Nanobody variants against ribosomal protein L17

The surface covered by this nanobody consisted of beta strands, the side of a helix and neighbouring loops on the 50S ribosomal protein L17 from Spirochaetota. The structures and binding effects below were computed, not measured, and are at best reasonable guesses.

Target sequence: MRHRVTVKKFNKTSAHKKAMFNNMITSLFKYEKIETTKEKGRALKQLADKLIYRAKVDNVHNRRLVSKYVKDKAILAKLFKDIAPKYANKNGGFVRKILSYKRFGDGADMCIVMLCDSDSSSANKTEAK

Starting nanobody: EVQLVESGGGVVQPGGSLRLSCAASGFTFQGTLSYWYRQAAGIERELIAAIELDGTTNYVDSVKGRFTISRDNSENTMYLQMNSLRAEDTGLYYCARTGVRRYGGRPEAYYIWGQGTLVTVSS

Here is the predicted structure of the unmutated complex.
């Protein structure tokens, strides 16, 4: 069969996809809300939930595991020291796909992915009706 | 307040080049997809270019190879480099992003537009 390990390594598909998700996850933790396609958003939410769960326990093992995805040292520190502690009393559901919509013009399926706590805290205080 | 301000439009001869800028205020540009749209007289706005967070770019066929979308995160600015301009590229150019608002208590996506910058390609 011609589709053995050699063919996949030549295409660099796995390494390219990992780098793309590393950049996306870093951006999500930096800005706490990002916009992406529906398919990428679903995958991003799954990974982000897993990383936040691991970051709730700040130790060498967990920092090493998360650093495989979050290469930016400042954002890694933010995840462990600022983001994860906000979810100390939760066991999941840290990240949500807040909206699905079709992009104006071409109708591509899009979504917005965000951290749950950053939205609810802001909405309660300043946007009173 | 979230605002987008386009600049760099003007009058240029066919074959010429322009670089449009889109400055964001009230938020950082990162964290959303960024778009360029254009509107010729009597026509609906059309999507012409998009840049994703990972740097992936997409273009409509009519501008592919001639236009380049880019983003400078340190300046909180998005750009559209337009080369080999043609008369049919004349129009009002908008940058855009999406925001989230509550309407009737329900969150919904909506587009945030600038006022546009006029590009005229004429001899």

Numbering ran sequentially along each chain. Every variant was made from, and compared with, the best nanobody so far, called the parent sequence.

Introducing G31->E in CDR1 and E52->Q in CDR2 gave a decline in predicted binding. Neither the starting nanobody nor this variant could be placed reliably on the target, so no contacts explained the difference.

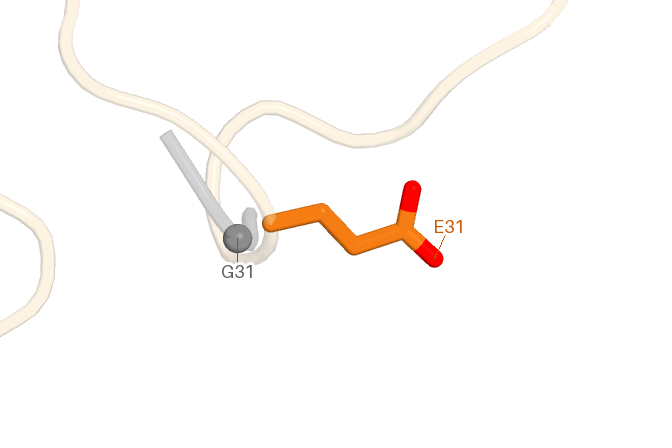
G31->E, with the old binder laid onto the new pose, the old side chain gray and the new one orange; target residues, blue in the close-ups, were too distant to draw here. These views use one predicted model apiece and draw its polar contacts as dashes; only those that persist from model to model count as bonds in the text.

What T32->F and L53->I together did to modelled binding was weaken it. They added an aromatic ring to CDR1 and moved a side-chain branch in CDR2, but the binding geometry stayed uncertain and offered no explanation.

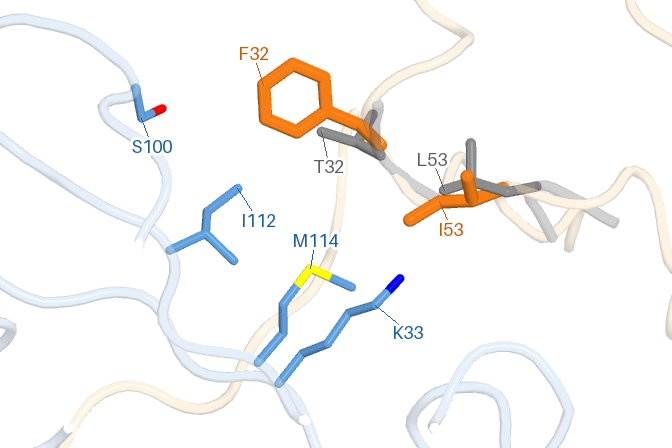
T32->F and L53->I with target K33, S100, I112 and M114, the old binder laid onto the new pose.

Built into the parent sequence, L33->T tightened predicted binding. The nanobody now took a well-defined position, with the backbone of its T33, in CDR1, hydrogen-bonded to target E35 on a strand. A small polar side chain probably suited the approach to this glutamate better than leucine did. The substitution was carried forward.

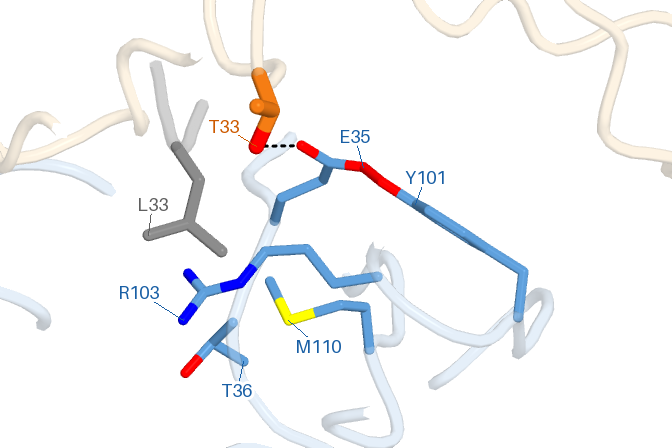
L33->T with target E35, T36, Y101, R103 and M110.

T98->R, in CDR3, seemed to hurt computed binding badly. The threonine had rested against target Y101, whereas with arginine the complex was no longer well defined. The long, charged side chain may have needed more room than the site offered.

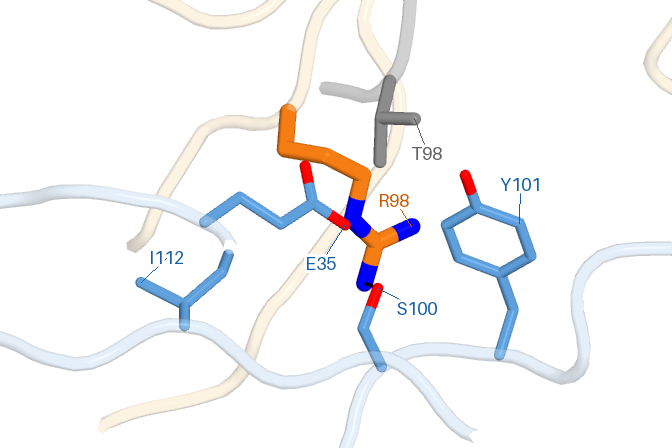
T98->R with target E35, S100, Y101 and I112.

In the Y35->W variant, predicted recognition of the target was poorer than in the parent sequence. This CDR1 tyrosine had only grazed target R103, yet tryptophan left the nanobody's placement uncertain. So slight a contact explained little, although the larger ring may have been hard to accommodate.

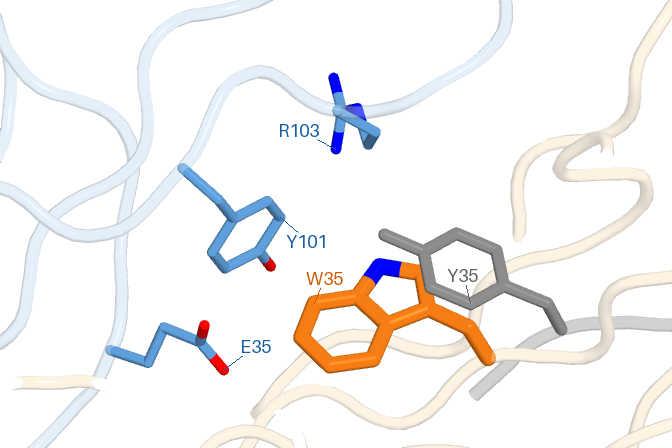
Y35->W with target E35, Y101 and R103.

For this binder, L53->D greatly hindered modelled binding. The CDR2 leucine had lain against target Y31 and I34, and no dependable arrangement remained with aspartate. A likely reason was the cost of stripping water from a carboxylate to set it on a hydrophobic patch.

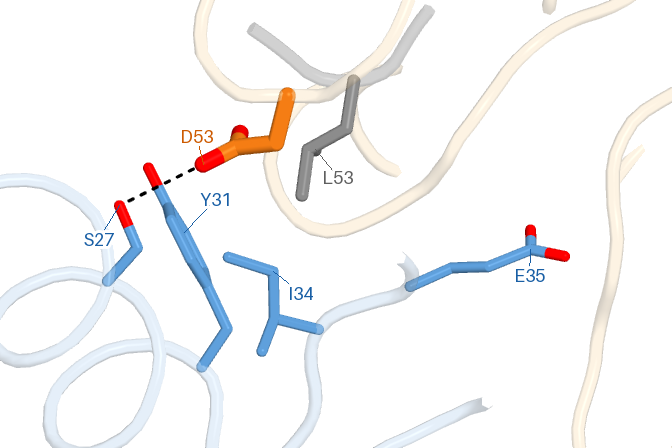
L53->D with target S27, Y31, I34 and E35.

Introducing F29->L and T32->F into CDR1 brought a steep decline in predicted binding. Binder F29 had made no lasting target contact, T32 had leaned on target E35, and the variant had no clear placement. Phenylalanine may have been too bulky at 32, or F29 may have supported the loop from within; the pair did not separate these possibilities.

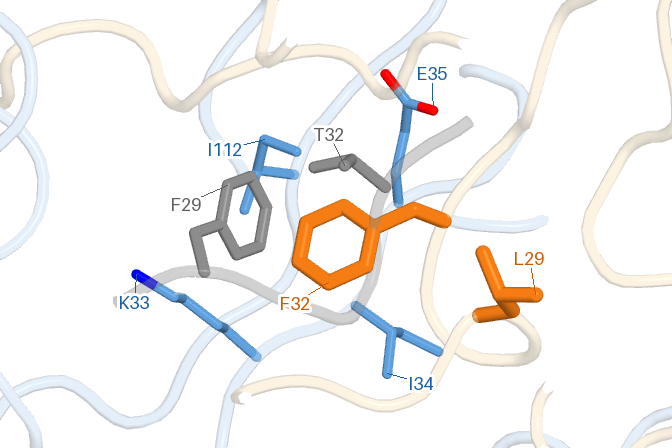
F29->L and T32->F with target K33, I34, E35 and I112.

The computed effect of Y111->F was to weaken binding. The CDR3 tyrosine had merely brushed target Y101, yet removing its hydroxyl made the whole arrangement uncertain. The contacts did not explain why.

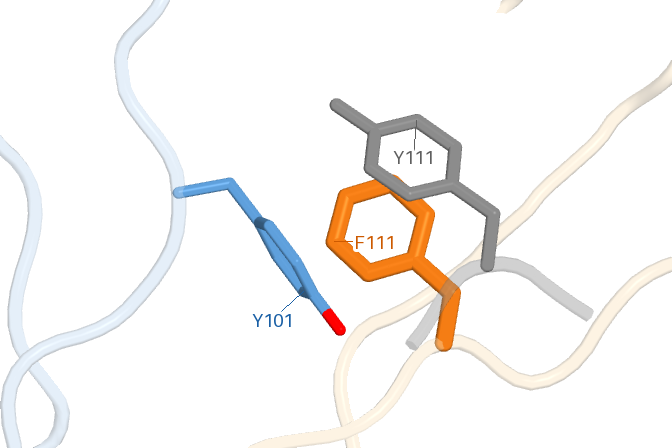
Y111->F with target Y101.

Engineered into the parent sequence, E52->F and V100->I loosened predicted binding sharply. Binder E52 had no consistent target partner, while V100 in CDR3 had nestled against target L99 and I112. The variant could not be positioned reliably. Crowding at 100 was plausible, but so was harm from the new ring at 52.

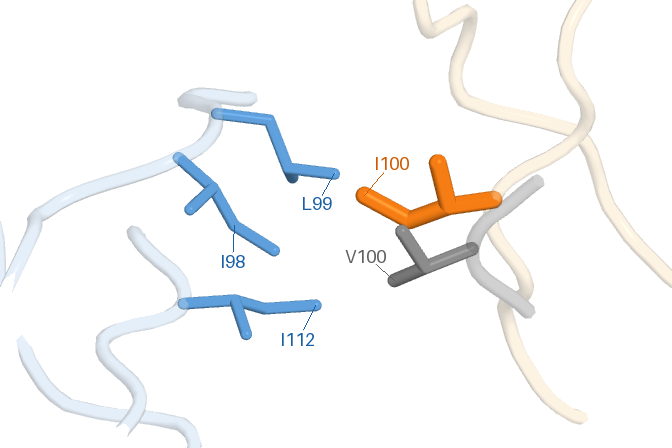
V100->I with target I98, L99 and I112, the variant laid onto the earlier design's pose.

G31->D with T98->K seemed to hurt modelled binding severely. Binder G31 had shared a backbone-to-backbone hydrogen bond with target E35, and T98 had touched target Y101; afterwards there was no trustworthy complex. Aspartate may have been repelled by E35, and lysine echoed the earlier arginine at 98, but neither substitution was tested alone.

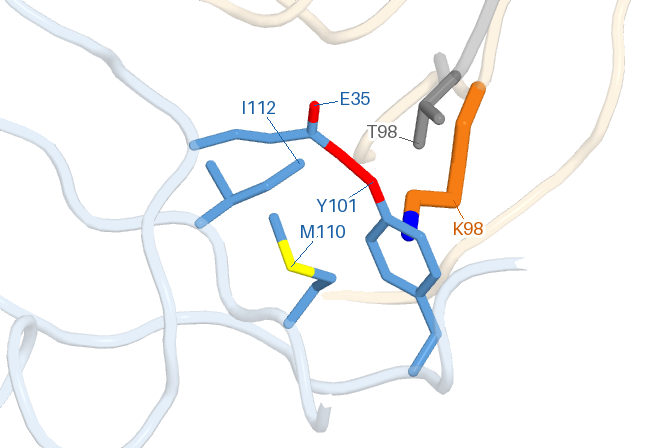
T98->K with target E35, Y101, M110 and I112, the variant laid onto the earlier design's pose.

In the variant with Q30->G and R101->V, predicted recognition was greatly improved over the parent sequence. Position 30 in CDR1 skimmed target Y31 both before and after. In CDR3, R101 had lacked a steady partner, whereas V101 met target N124. The nanobody also shifted, bringing its N58 and V60 against target F104 and its T98 against target I112. Glycine's flexibility, or one less positive charge facing a basic protein, may have allowed this reseating. Neither substitution could be credited alone, and both were kept.

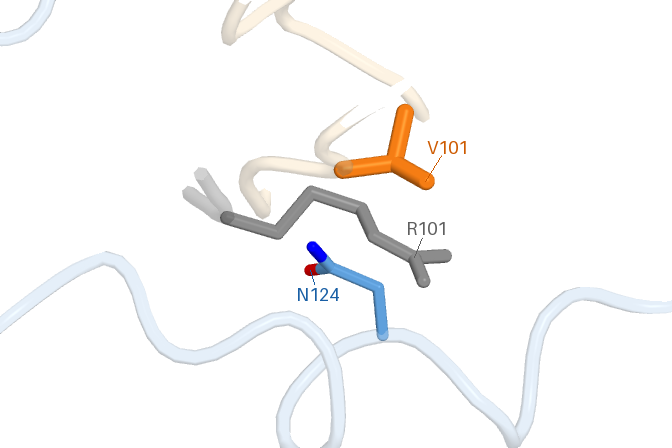
R101->V with target N124, the old binder laid onto the new pose.

For this binder, T32->L helped predicted binding. Threonine had contacted only target E35, while leucine reached across K33, I34, E35 and I112. Binder L53 also gained contact with target S27, although T98 lost touch with target Y101. Leucine probably covered the isoleucines and the hydrocarbon stems of the charged residues more fully, perhaps fitting where the rigid phenylalanine of the earlier pairs could not. It joined the parent sequence.

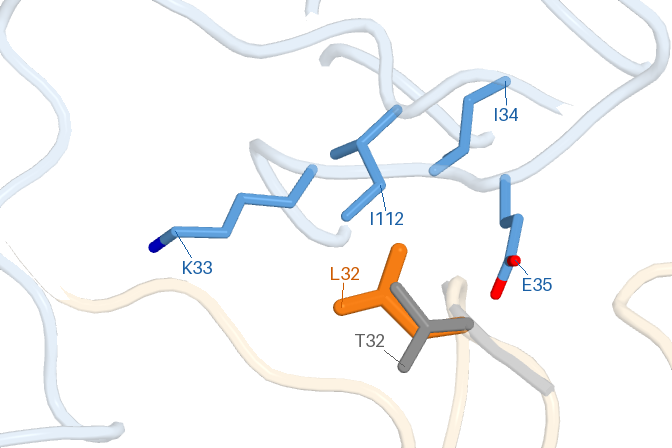
T32->L with target K33, I34, E35 and I112.

Introducing T98->L and A109->V into CDR3 produced a decline in computed binding. Binder T98 had hydrogen-bonded to target E35 and lain against E35 and I112; leucine traded these for contact with target Y101. Valine at 109 kept alanine's contact with target S100 and its backbone hydrogen bond to Y101, and added packing against I98, Y101 and I112. The lost polar bond may have outweighed that extra packing, consistent with the poor showing of the other large residues at 98.

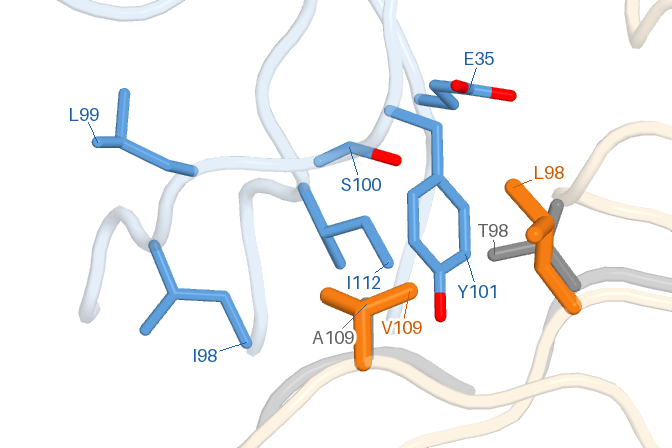
T98->L and A109->V with target E35, I98, S100, Y101 and I112.

What Y59->A and E108->Q did to predicted binding was leave it about as it was. Before and after, position 59 in CDR2 only grazed target F104, as position 108 in CDR3 did target I98. Both side chains appeared peripheral, and the parent sequence was retained.

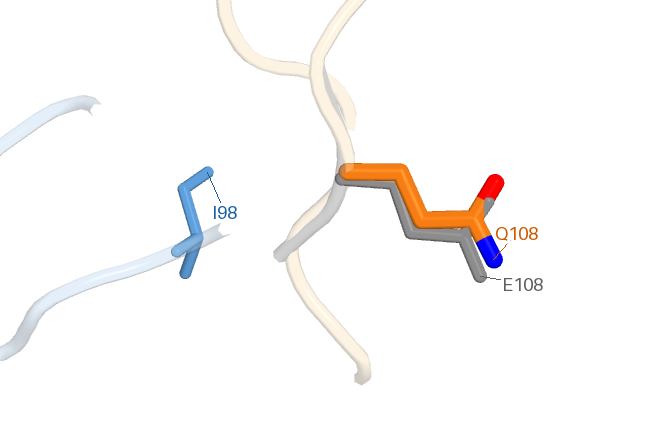
E108->Q with target I98.

Built into the parent sequence, G31->M and Y111->L greatly loosened modelled binding. Methionine preserved the backbone bond to target E35 and added contact with target Y31, while leucine, like the tyrosine before it, lay against target Y101. Binder L53, however, lost its hold on target S27 and Y31. Methionine may have displaced it from the helix, though losing the ring at 111 could also have mattered.

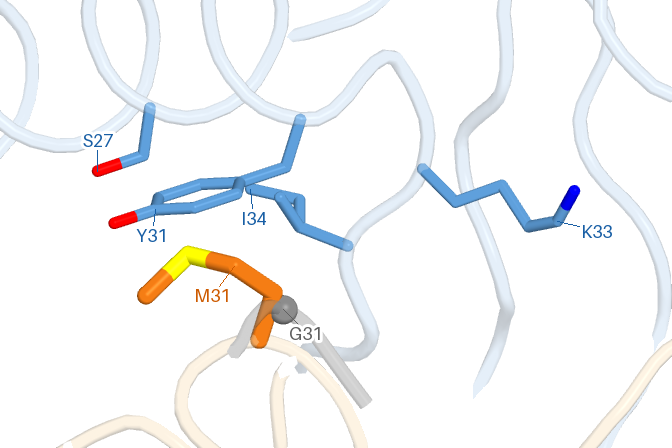
G31->M with target S27, Y31, K33 and I34.

The best design overall carried Q30->G, T32->L, L33->T and R101->V. It had a well-defined interface and was predicted to bind far better than the start.

Final nanobody: EVQLVESGGGVVQPGGSLRLSCAASGFTFGGLTSYWYRQAAGIERELIAAIELDGTTNYVDSVKGRFTISRDNSENTMYLQMNSLRAEDTGLYYCARTGVVRYGGRPEAYYIWGQGTLVTVSS

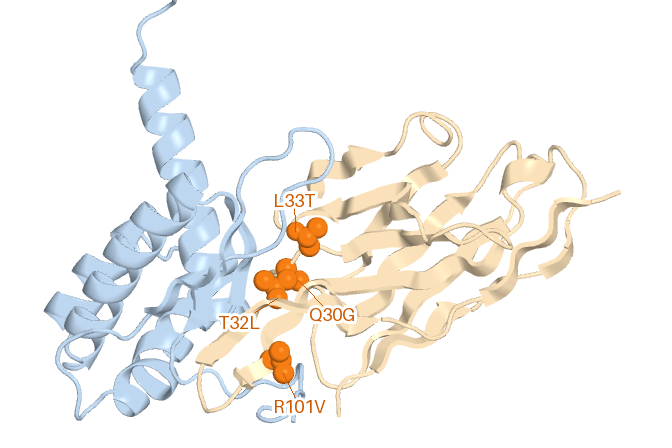
The whole final complex, with the target pale blue, the binder pale orange and the side chains that differ from the start as orange spheres.

The predictions favored a binder organized around target E35, which was hydrogen-bonded by the backbone of binder G31 and by small polar threonines at 33 and 98. Aliphatic side chains surrounded this centre: L32 on the strand from target K33 to E35, L53 on target S27, Y31 and I34, and V100 on target K33, I98, I112 and M114. Farther out, binder A109 and Y111 held target Y101; binder L47, N58 and V60 gathered around target F104; and binder V101 lay on target A123 and E127. Binder E52 formed a salt bridge with target R103, and framework N73 hydrogen-bonded to target Y31.

The predictions disfavored long or bulky residues at binder position 98, aspartate at 53, tryptophan at 35 and phenylalanine at 111. Replacing G31 or putting phenylalanine at 32 also fared poorly, though these were only tried in pairs. On the whole, they favored small hydrogen-bonding residues beside target E35, with medium-sized hydrophobic side chains on the patches around it.